Minibinder variants against an Rrf2 family transcriptional regulator

The target is an Rrf2 family transcriptional regulator from an unclassified Polaromonas.

Target sequence: MMQIATQGRLAVIAMLDLALRTDQKPIALATIGVRQKISLTYLESLFARLRRRGLVRSTRGPGGGYGLACSAADITVADIVYAVDESEPPCTRAAAQPSSPDSPAGQRIASDWCADLEREMAQFLASVSLHDLVLQQGRRGPAP

Starting binder: PNLLEKFRRKKRRLRRLYREFRRFLREEVGLSEEEIERMGGSIFESYIEMVETIVEIAEEMPQ

The predicted pose of the binder on its target:
Amino acid sequence: MMQIATQGRLAVIAMLDLALRTDQKPIALATIGVRQKISLTYLESLFARLRRRGLVRSTRGPGGGYGLACSAADITVADIVYAVDESEPPCTRAAAQPSSPDSPAGQRIASDWCADLEREMAQFLASVSLHDLVLQQGRRGPAP
Amino acid sequence: PNLLEKFRRKKRRLRRLYREFRRFLREEVGLSEEEIERMGGSIFESYIEMVETIVEIAEEMPQ
Repeated sequence: MMQIATQGRLAVIAMLDLALRTDQKPIALATIGVRQKISLTYLESLFARLRRRGLVRSTRGPGGGYGLACSAADITVADIVYAVDESEPPCTRAAAQPSSPDSPAGQRIASDWCADLEREMAQFLASVSLHDLVLQQGRRGPAP
Repeated sequence: PNLLEKFRRKKRRLRRLYREFRRFLREEVGLSEEEIERMGGSIFESYIEMVETIVEIAEEMPQ
């Protein structure tokens, strides 16, 4: 499913937290965890997957942590979600349901409709960059 | 581009696709409204929720 499960939502929040830091110094996951109310253990799991996909880089030693591996403009919400979410697509799950249309023609058209929806969602997620989210935050000003 | 306008356009397109799908299932396949809702409703709701989640993150990120 291209559903943003808890993993995808929290990964996007953590990545946005990184992107909002203008000094570009590495950020400790514990700092993100306190700020965003995400357990450190959960963040470690998410960031291992994000690093594996080349979205973040780690810095060892004192003052170490994580930063973006590339420009926020080059990281899409799709990149982040796909890096951490392994859920089955909703159309695949729906096609396996007993209530699927019985006729071969009906099944093909239902499958095409699901593919259109998945394509529309994939295109949407790919069209939203981490930089777009940063700009949206700047337009609203800092939260209190 | 304006993120809220992207969201609005995406919701309209998804709603249009869902209406077309429901019409097909009703008219060509002959399913009842209950069968149609069971088959397509949860898929549509999942996709709308995903779009809304992106907007929520963009507008109300916890600080």

All structures and effects described here are computed predictions, and none has been checked by experiment.

Trial 1 changes the starting binder from R to Y at position 13 and F to M at position 21, and is predicted to be neutral. Tyrosine gives up the arginine's salt bridge to target E120, while methionine stays against target W113 but leaves A110. Binder L25 picks up A110, which may compensate.

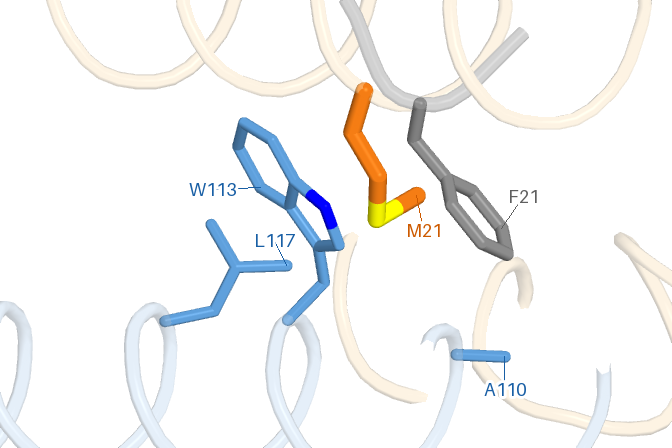
F to M at position 21 beside target A110 and W113, with the old side chain gray, the new one orange and target residues blue. These views use one predicted model apiece and draw its polar contacts as dashes; only those that persist from model to model count as bonds in the text.

Trial 2, M to L at position 50 and E to D at position 60, leaves predicted affinity about the same. Leucine trades target I4, M121 and L125 for A5, G8 and V81, one largely nonpolar patch for another. Aspartate forms a salt bridge with target R140, without net benefit for the pair.

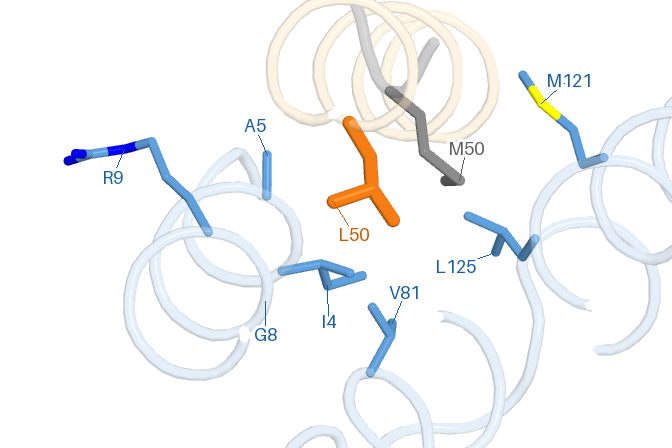
M to L at position 50 among target I4, A5, V81 and M121.

Trial 3 makes I to W at position 57 and E to L at position 60, and is predicted to bind worse. The isoleucine lay against target R9, V12 and I13. Tryptophan may be too bulky there, but the variant cannot be placed reliably on the target, so this is conjecture.

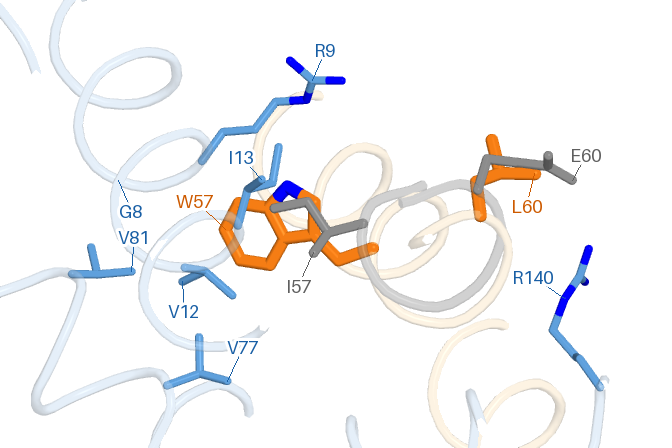
I to W at position 57 and E to L at position 60, with target R9, V12, I13 and R140.

Trial 4 combines F to W at position 24, M to Y at position 50 and A to T at position 58. The modelled interaction is essentially unchanged. Tryptophan keeps the contact with target I109, tyrosine retains target I4 and M121 and hydrogen bonds to D85, and threonine exchanges a backbone hydrogen bond to target Q137 for packing against L133 and Q136.

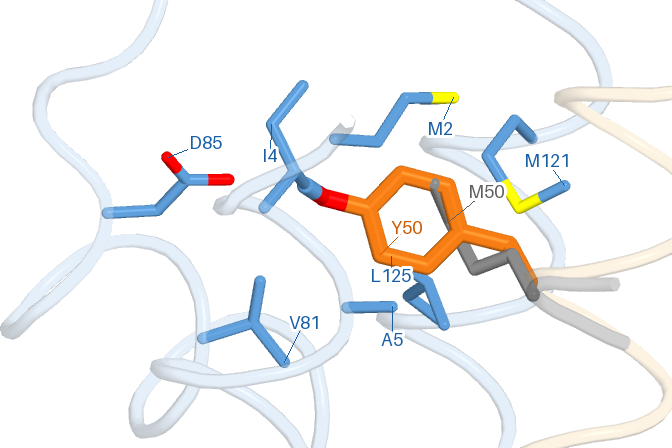
M to Y at position 50 near target I4, D85 and M121.

In trial 5, K to H at position 6, M to I at position 50 and E to Q at position 60 are together predicted to be neutral. Histidine loses the hydrogen bond to the backbone of target S127, isoleucine only grazes the target, and position 60 stays peripheral. The starting design seems to depend little on these side chains, and remains the current lead.

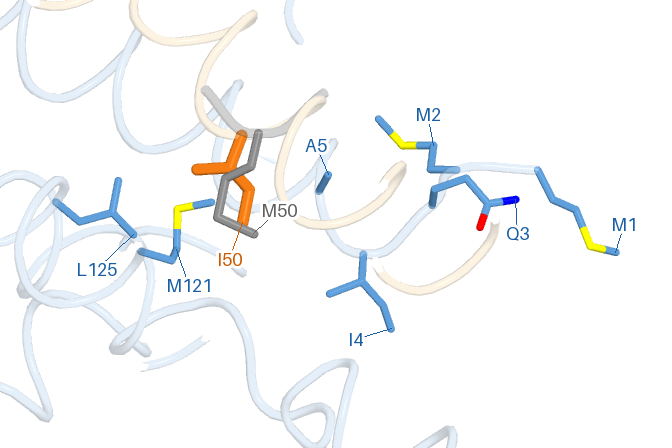
M to I at position 50 near target I4, A5, M121 and L125.

Trial 6 introduces L to F at position 3, L to Q at position 17 and F to Y at position 21. Predicted affinity increases greatly. Phenylalanine keeps target L133 and Q136 and reaches D132 instead of V128. Glutamine hydrogen bonds to target E120, plausibly suiting that carboxylate better than leucine did, while tyrosine stays on target W113. No single mutation can take the credit, and all three pass into the current lead.

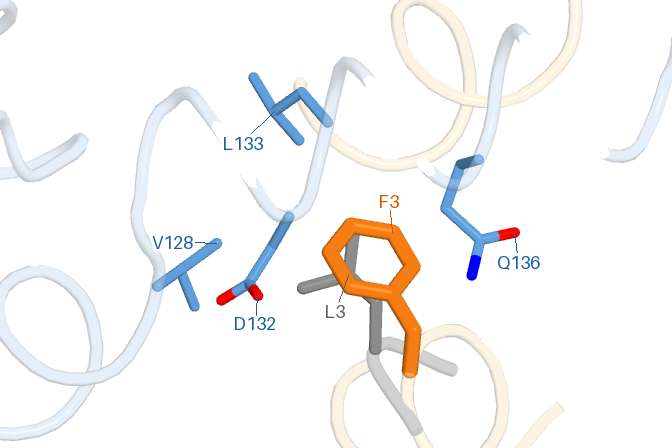
L to F at position 3 beside target V128, D132, L133 and Q136.

Trial 7, F to I at position 7 and Y to E at position 47, is predicted to destabilize the complex severely. The tyrosine covered target L117, E118 and M121; glutamate keeps only M121 and brings a negative charge close to E118, probably repelling it. Isoleucine holds target F124 but loses V128, and the binder shifts.

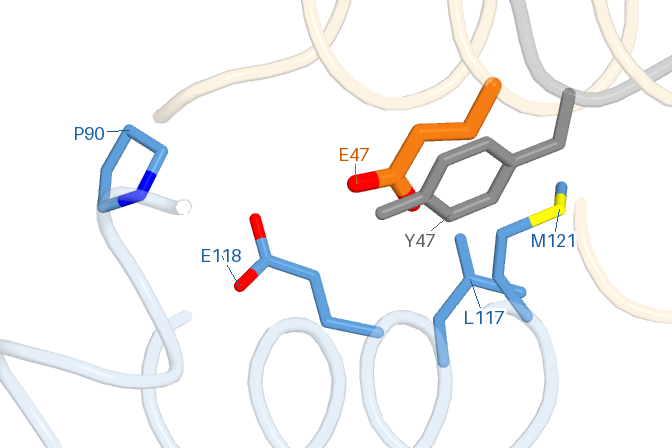
Y to E at position 47 facing target L117, E118 and M121.

With Y to L at position 21 and M to F at position 61 in trial 8, the modelled interaction gets much weaker. The local contacts do not explain this: leucine still meets target W113, and phenylalanine adds target L20 and Q137. The cost may lie elsewhere, as binder K6 and Q17 lose their hydrogen bonds to target S127 and E120.

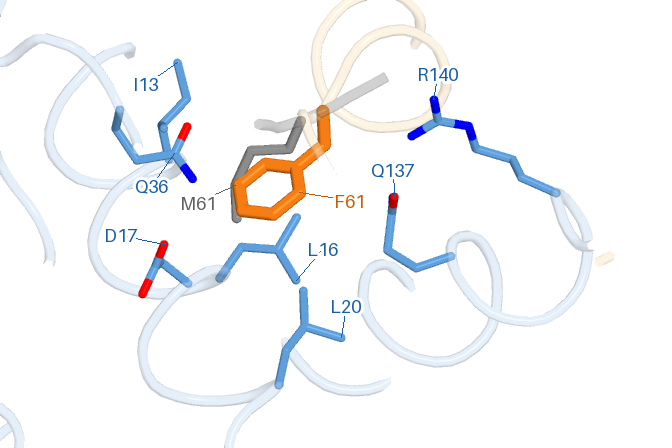
M to F at position 61 among target I13, L16, L20 and Q36.

Trial 9 makes F to K at position 3, K to H at position 6 and E to H at position 59, and predicted affinity decreases sharply. The new lysine gains a salt bridge to target D132 but leaves the hydrophobic L133. Position 6 lets go of target F124 and S127, and position 59 of target R140. The added charge pair apparently cannot cover these losses.

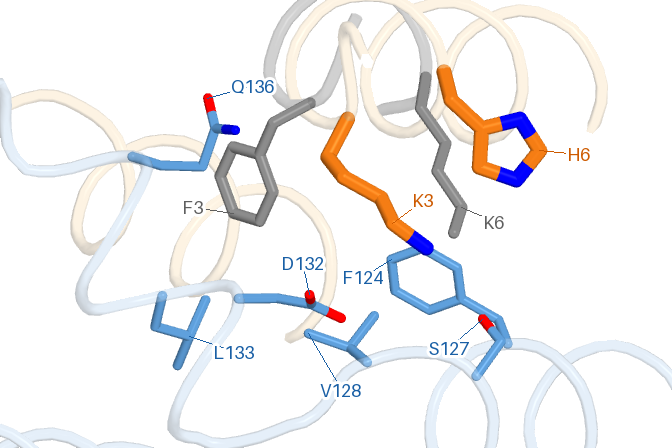
F to K at position 3 and K to H at position 6, with target F124, S127, D132 and L133.

Trial 10, F to L at position 44 and Y to M at position 47, is predicted to be strongly deleterious. Leucine loses the contact with target L117, whereas methionine touches the same target residues as tyrosine did. Broad aromatic rings may cover this surface better, though the two effects cannot be separated.

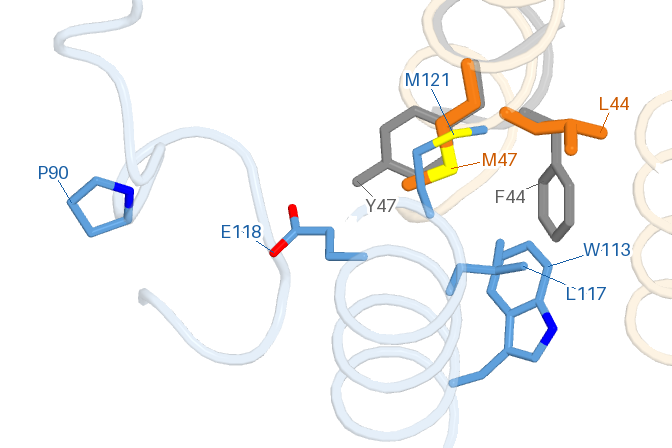
F to L at position 44 and Y to M at position 47, near target L117, E118 and M121.

Trial 11 brings I to V at position 43, I to V at position 54 and P to I at position 62. This variant is predicted to bind far worse. Position 43 stays on target P90, but position 54 moves from target V77 to F124 and V128. The new isoleucine gains packing against target L16 and L20, perhaps outweighed by the shortened side chains and by binder K6 releasing target F124 and S127.

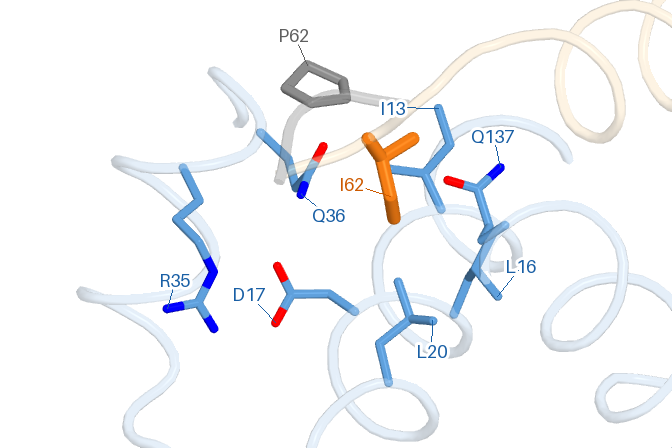
P to I at position 62 near target L16, L20, Q36 and Q137.

In trial 12, the mutations are L to W at position 14, E to I at position 20 and V to Y at position 51, and the modelled interaction becomes far weaker. Both aromatics extend their contacts around target M121 and F124, while position 20 leaves target W113. Binder K6 and Q17 lose their hydrogen bonds, suggesting that the extra bulk disturbs the neighbouring fit.

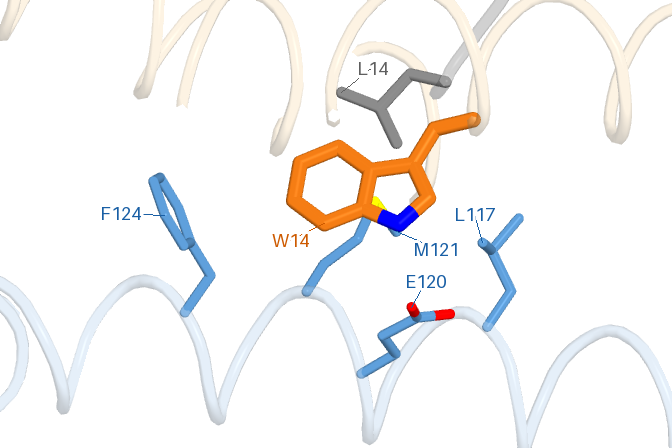
L to W at position 14 against target L117, E120, M121 and F124.

Trial 13 pairs F to W at position 7 with E to D at position 59, giving a large decrease in predicted affinity. Tryptophan spreads from target F124 and V128 onto D132 and L133, while binder F3 loses L133 and the binder shifts, so the larger ring may crowd its neighbour. Aspartate keeps the backbone hydrogen bond to target R140 but not the packing.

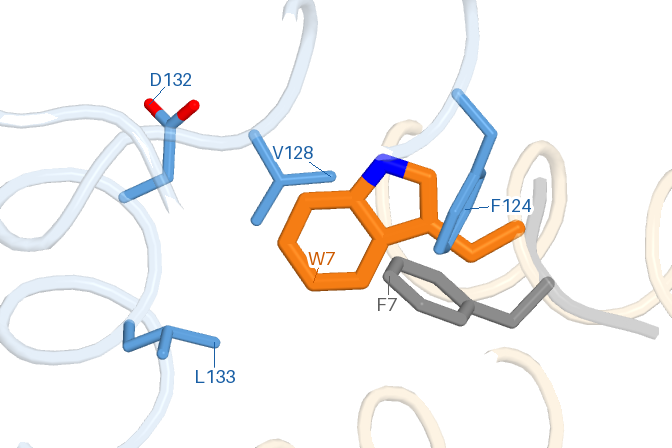
F to W at position 7 beside target F124, V128, D132 and L133.

Trial 14, P to M at position 1 and I to L at position 54, is predicted to destabilize the complex greatly. Position 1 hardly engages the target either way, and leucine meets target V77 as isoleucine did. Binder A58 loses target Q136, but the contacts offer little explanation for so large an effect.

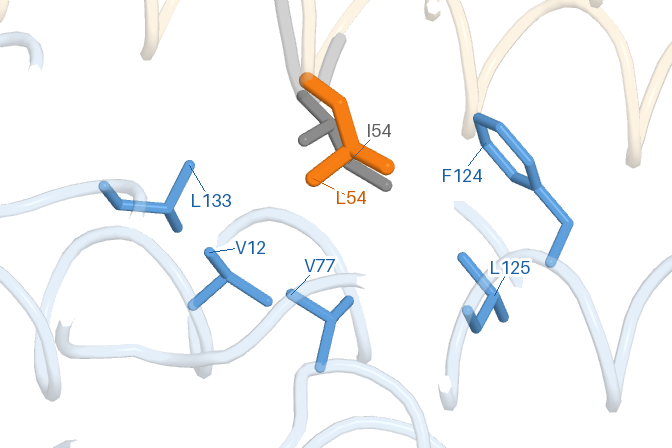
I to L at position 54 near target V12, V77 and F124.

Trial 15 makes F to L at position 3, Q to L at position 17 and V to G at position 51, and is predicted to bind worse. Position 3 moves from target D132, L133 and Q136 to F124 and V128, position 17 loses its hydrogen bond to target E120, and glycine scarcely reaches target M121. This fits a contribution from binder F3 and Q17, although the glycine confounds the comparison.

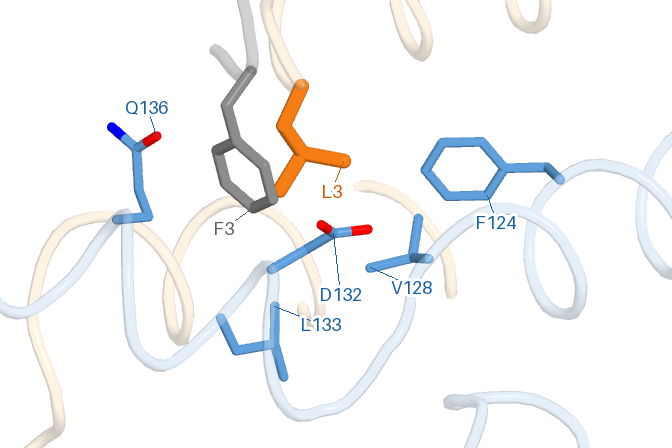
F to L at position 3 with target F124, V128, L133 and Q136.

In trial 16, with Y to F at position 21 and F to K at position 24, the modelled interaction gets much stronger. Without the hydroxyl, the ring at 21 adds target I109 and A110 to W113, plausibly a better match for this nonpolar patch, and binder Y18 and I43 also close onto W113. Lysine keeps the contact with target I109, presumably through its aliphatic stem. Either mutation may contribute, and both join the current lead.

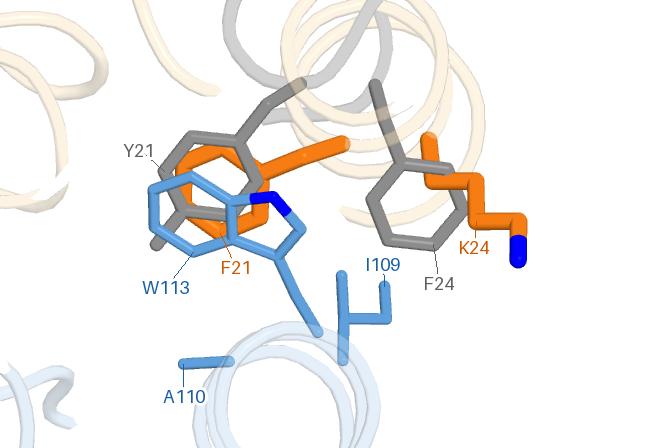
Y to F at position 21 and F to K at position 24, beside target I109, A110 and W113.

Trial 17 combines K to H at position 10, T to G at position 53 and M to A at position 61, and is predicted to be highly deleterious. Histidine hydrogen bonds to target E120 but leaves M121. Glycine largely loses target R9 and may loosen the binder's helix, while alanine gives up the methionine's packing against target I13, L16, D17 and Q36.

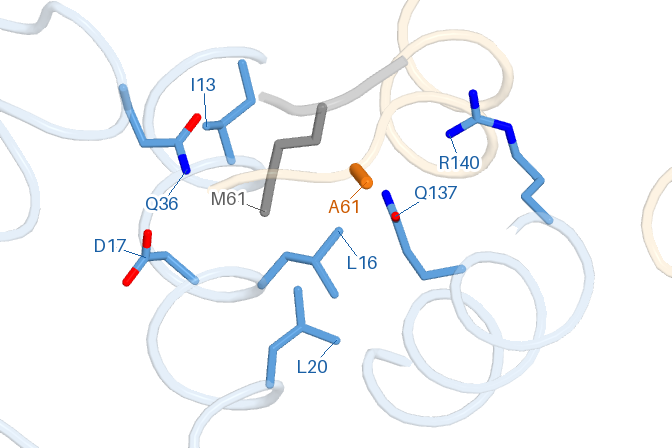
M to A at position 61 near target I13, L16, D17 and Q36.

Trial 18 makes F to L at position 3, K to G at position 10 and F to S at position 44. Predicted affinity decreases steeply. Leucine leaves target D132 and L133, glycine loses target M121 and F124, and serine only brushes target W113, where the ring had rested. The combined loss of nonpolar packing is a likely cause.

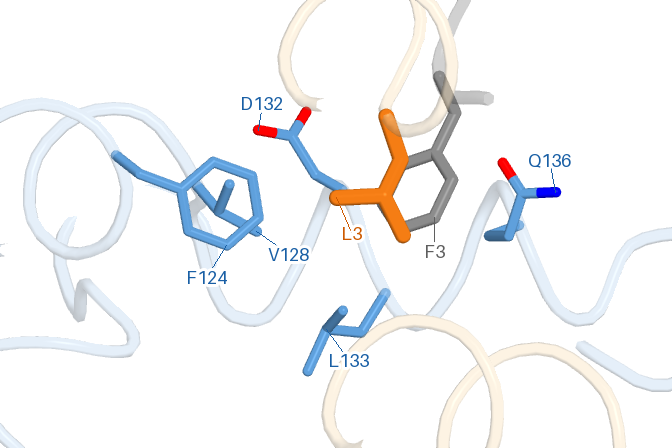
F to L at position 3 among target F124, V128, D132 and L133.

The best design overall comes from trial 16 and is predicted to bind far better than the start. It carries L to F at position 3, L to Q at position 17 and F to K at position 24, with position 21 back at its original phenylalanine.

Final binder: PNFLEKFRRKKRRLRRQYREFRRKLREEVGLSEEEIERMGGSIFESYIEMVETIVEIAEEMPQ

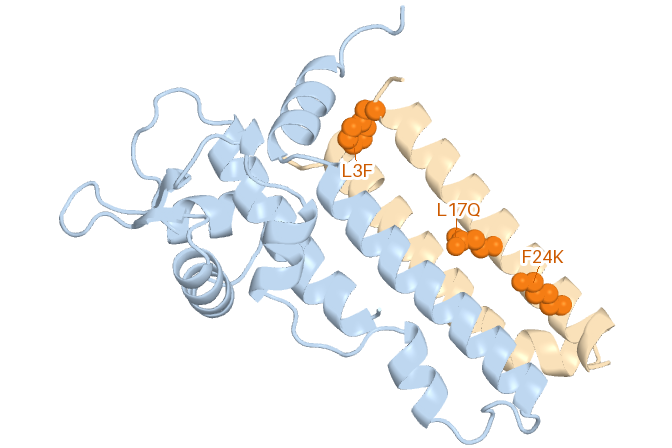
The final complex, with the target pale blue, the binder pale orange and side chains that differ from the start as orange spheres.

On the binder's first helix, the predictions favor phenylalanines at position 3 against target L133 and Q136, at 7 against target F124 and V128, and at 21 against target I109, A110 and W113, with lysine alongside at 24. Between them lie long polar side chains: binder K6 bonding to target S127, binder K10 resting on target M121 and F124, and binder R13 and Q17 engaging target E120. On the second helix and the tail, they favor aromatics at 44 and 47 over target W113, L117 and M121, isoleucines at 54 and 57 against target V77, V12 and I13, and methionine at 61 beside target L16. Position 50 appears tolerant, at least in the starting design.

The predictions disfavor a negative charge beside target E118, stripping packed side chains down to glycine, alanine or serine, and extra bulk at binder positions 7, 14, 51, 57 or 61. Since every trial changes several residues, these preferences are inferences, but added contacts repeatedly fail to help when existing packing and the hydrogen bonds to target S127 and E120 are lost.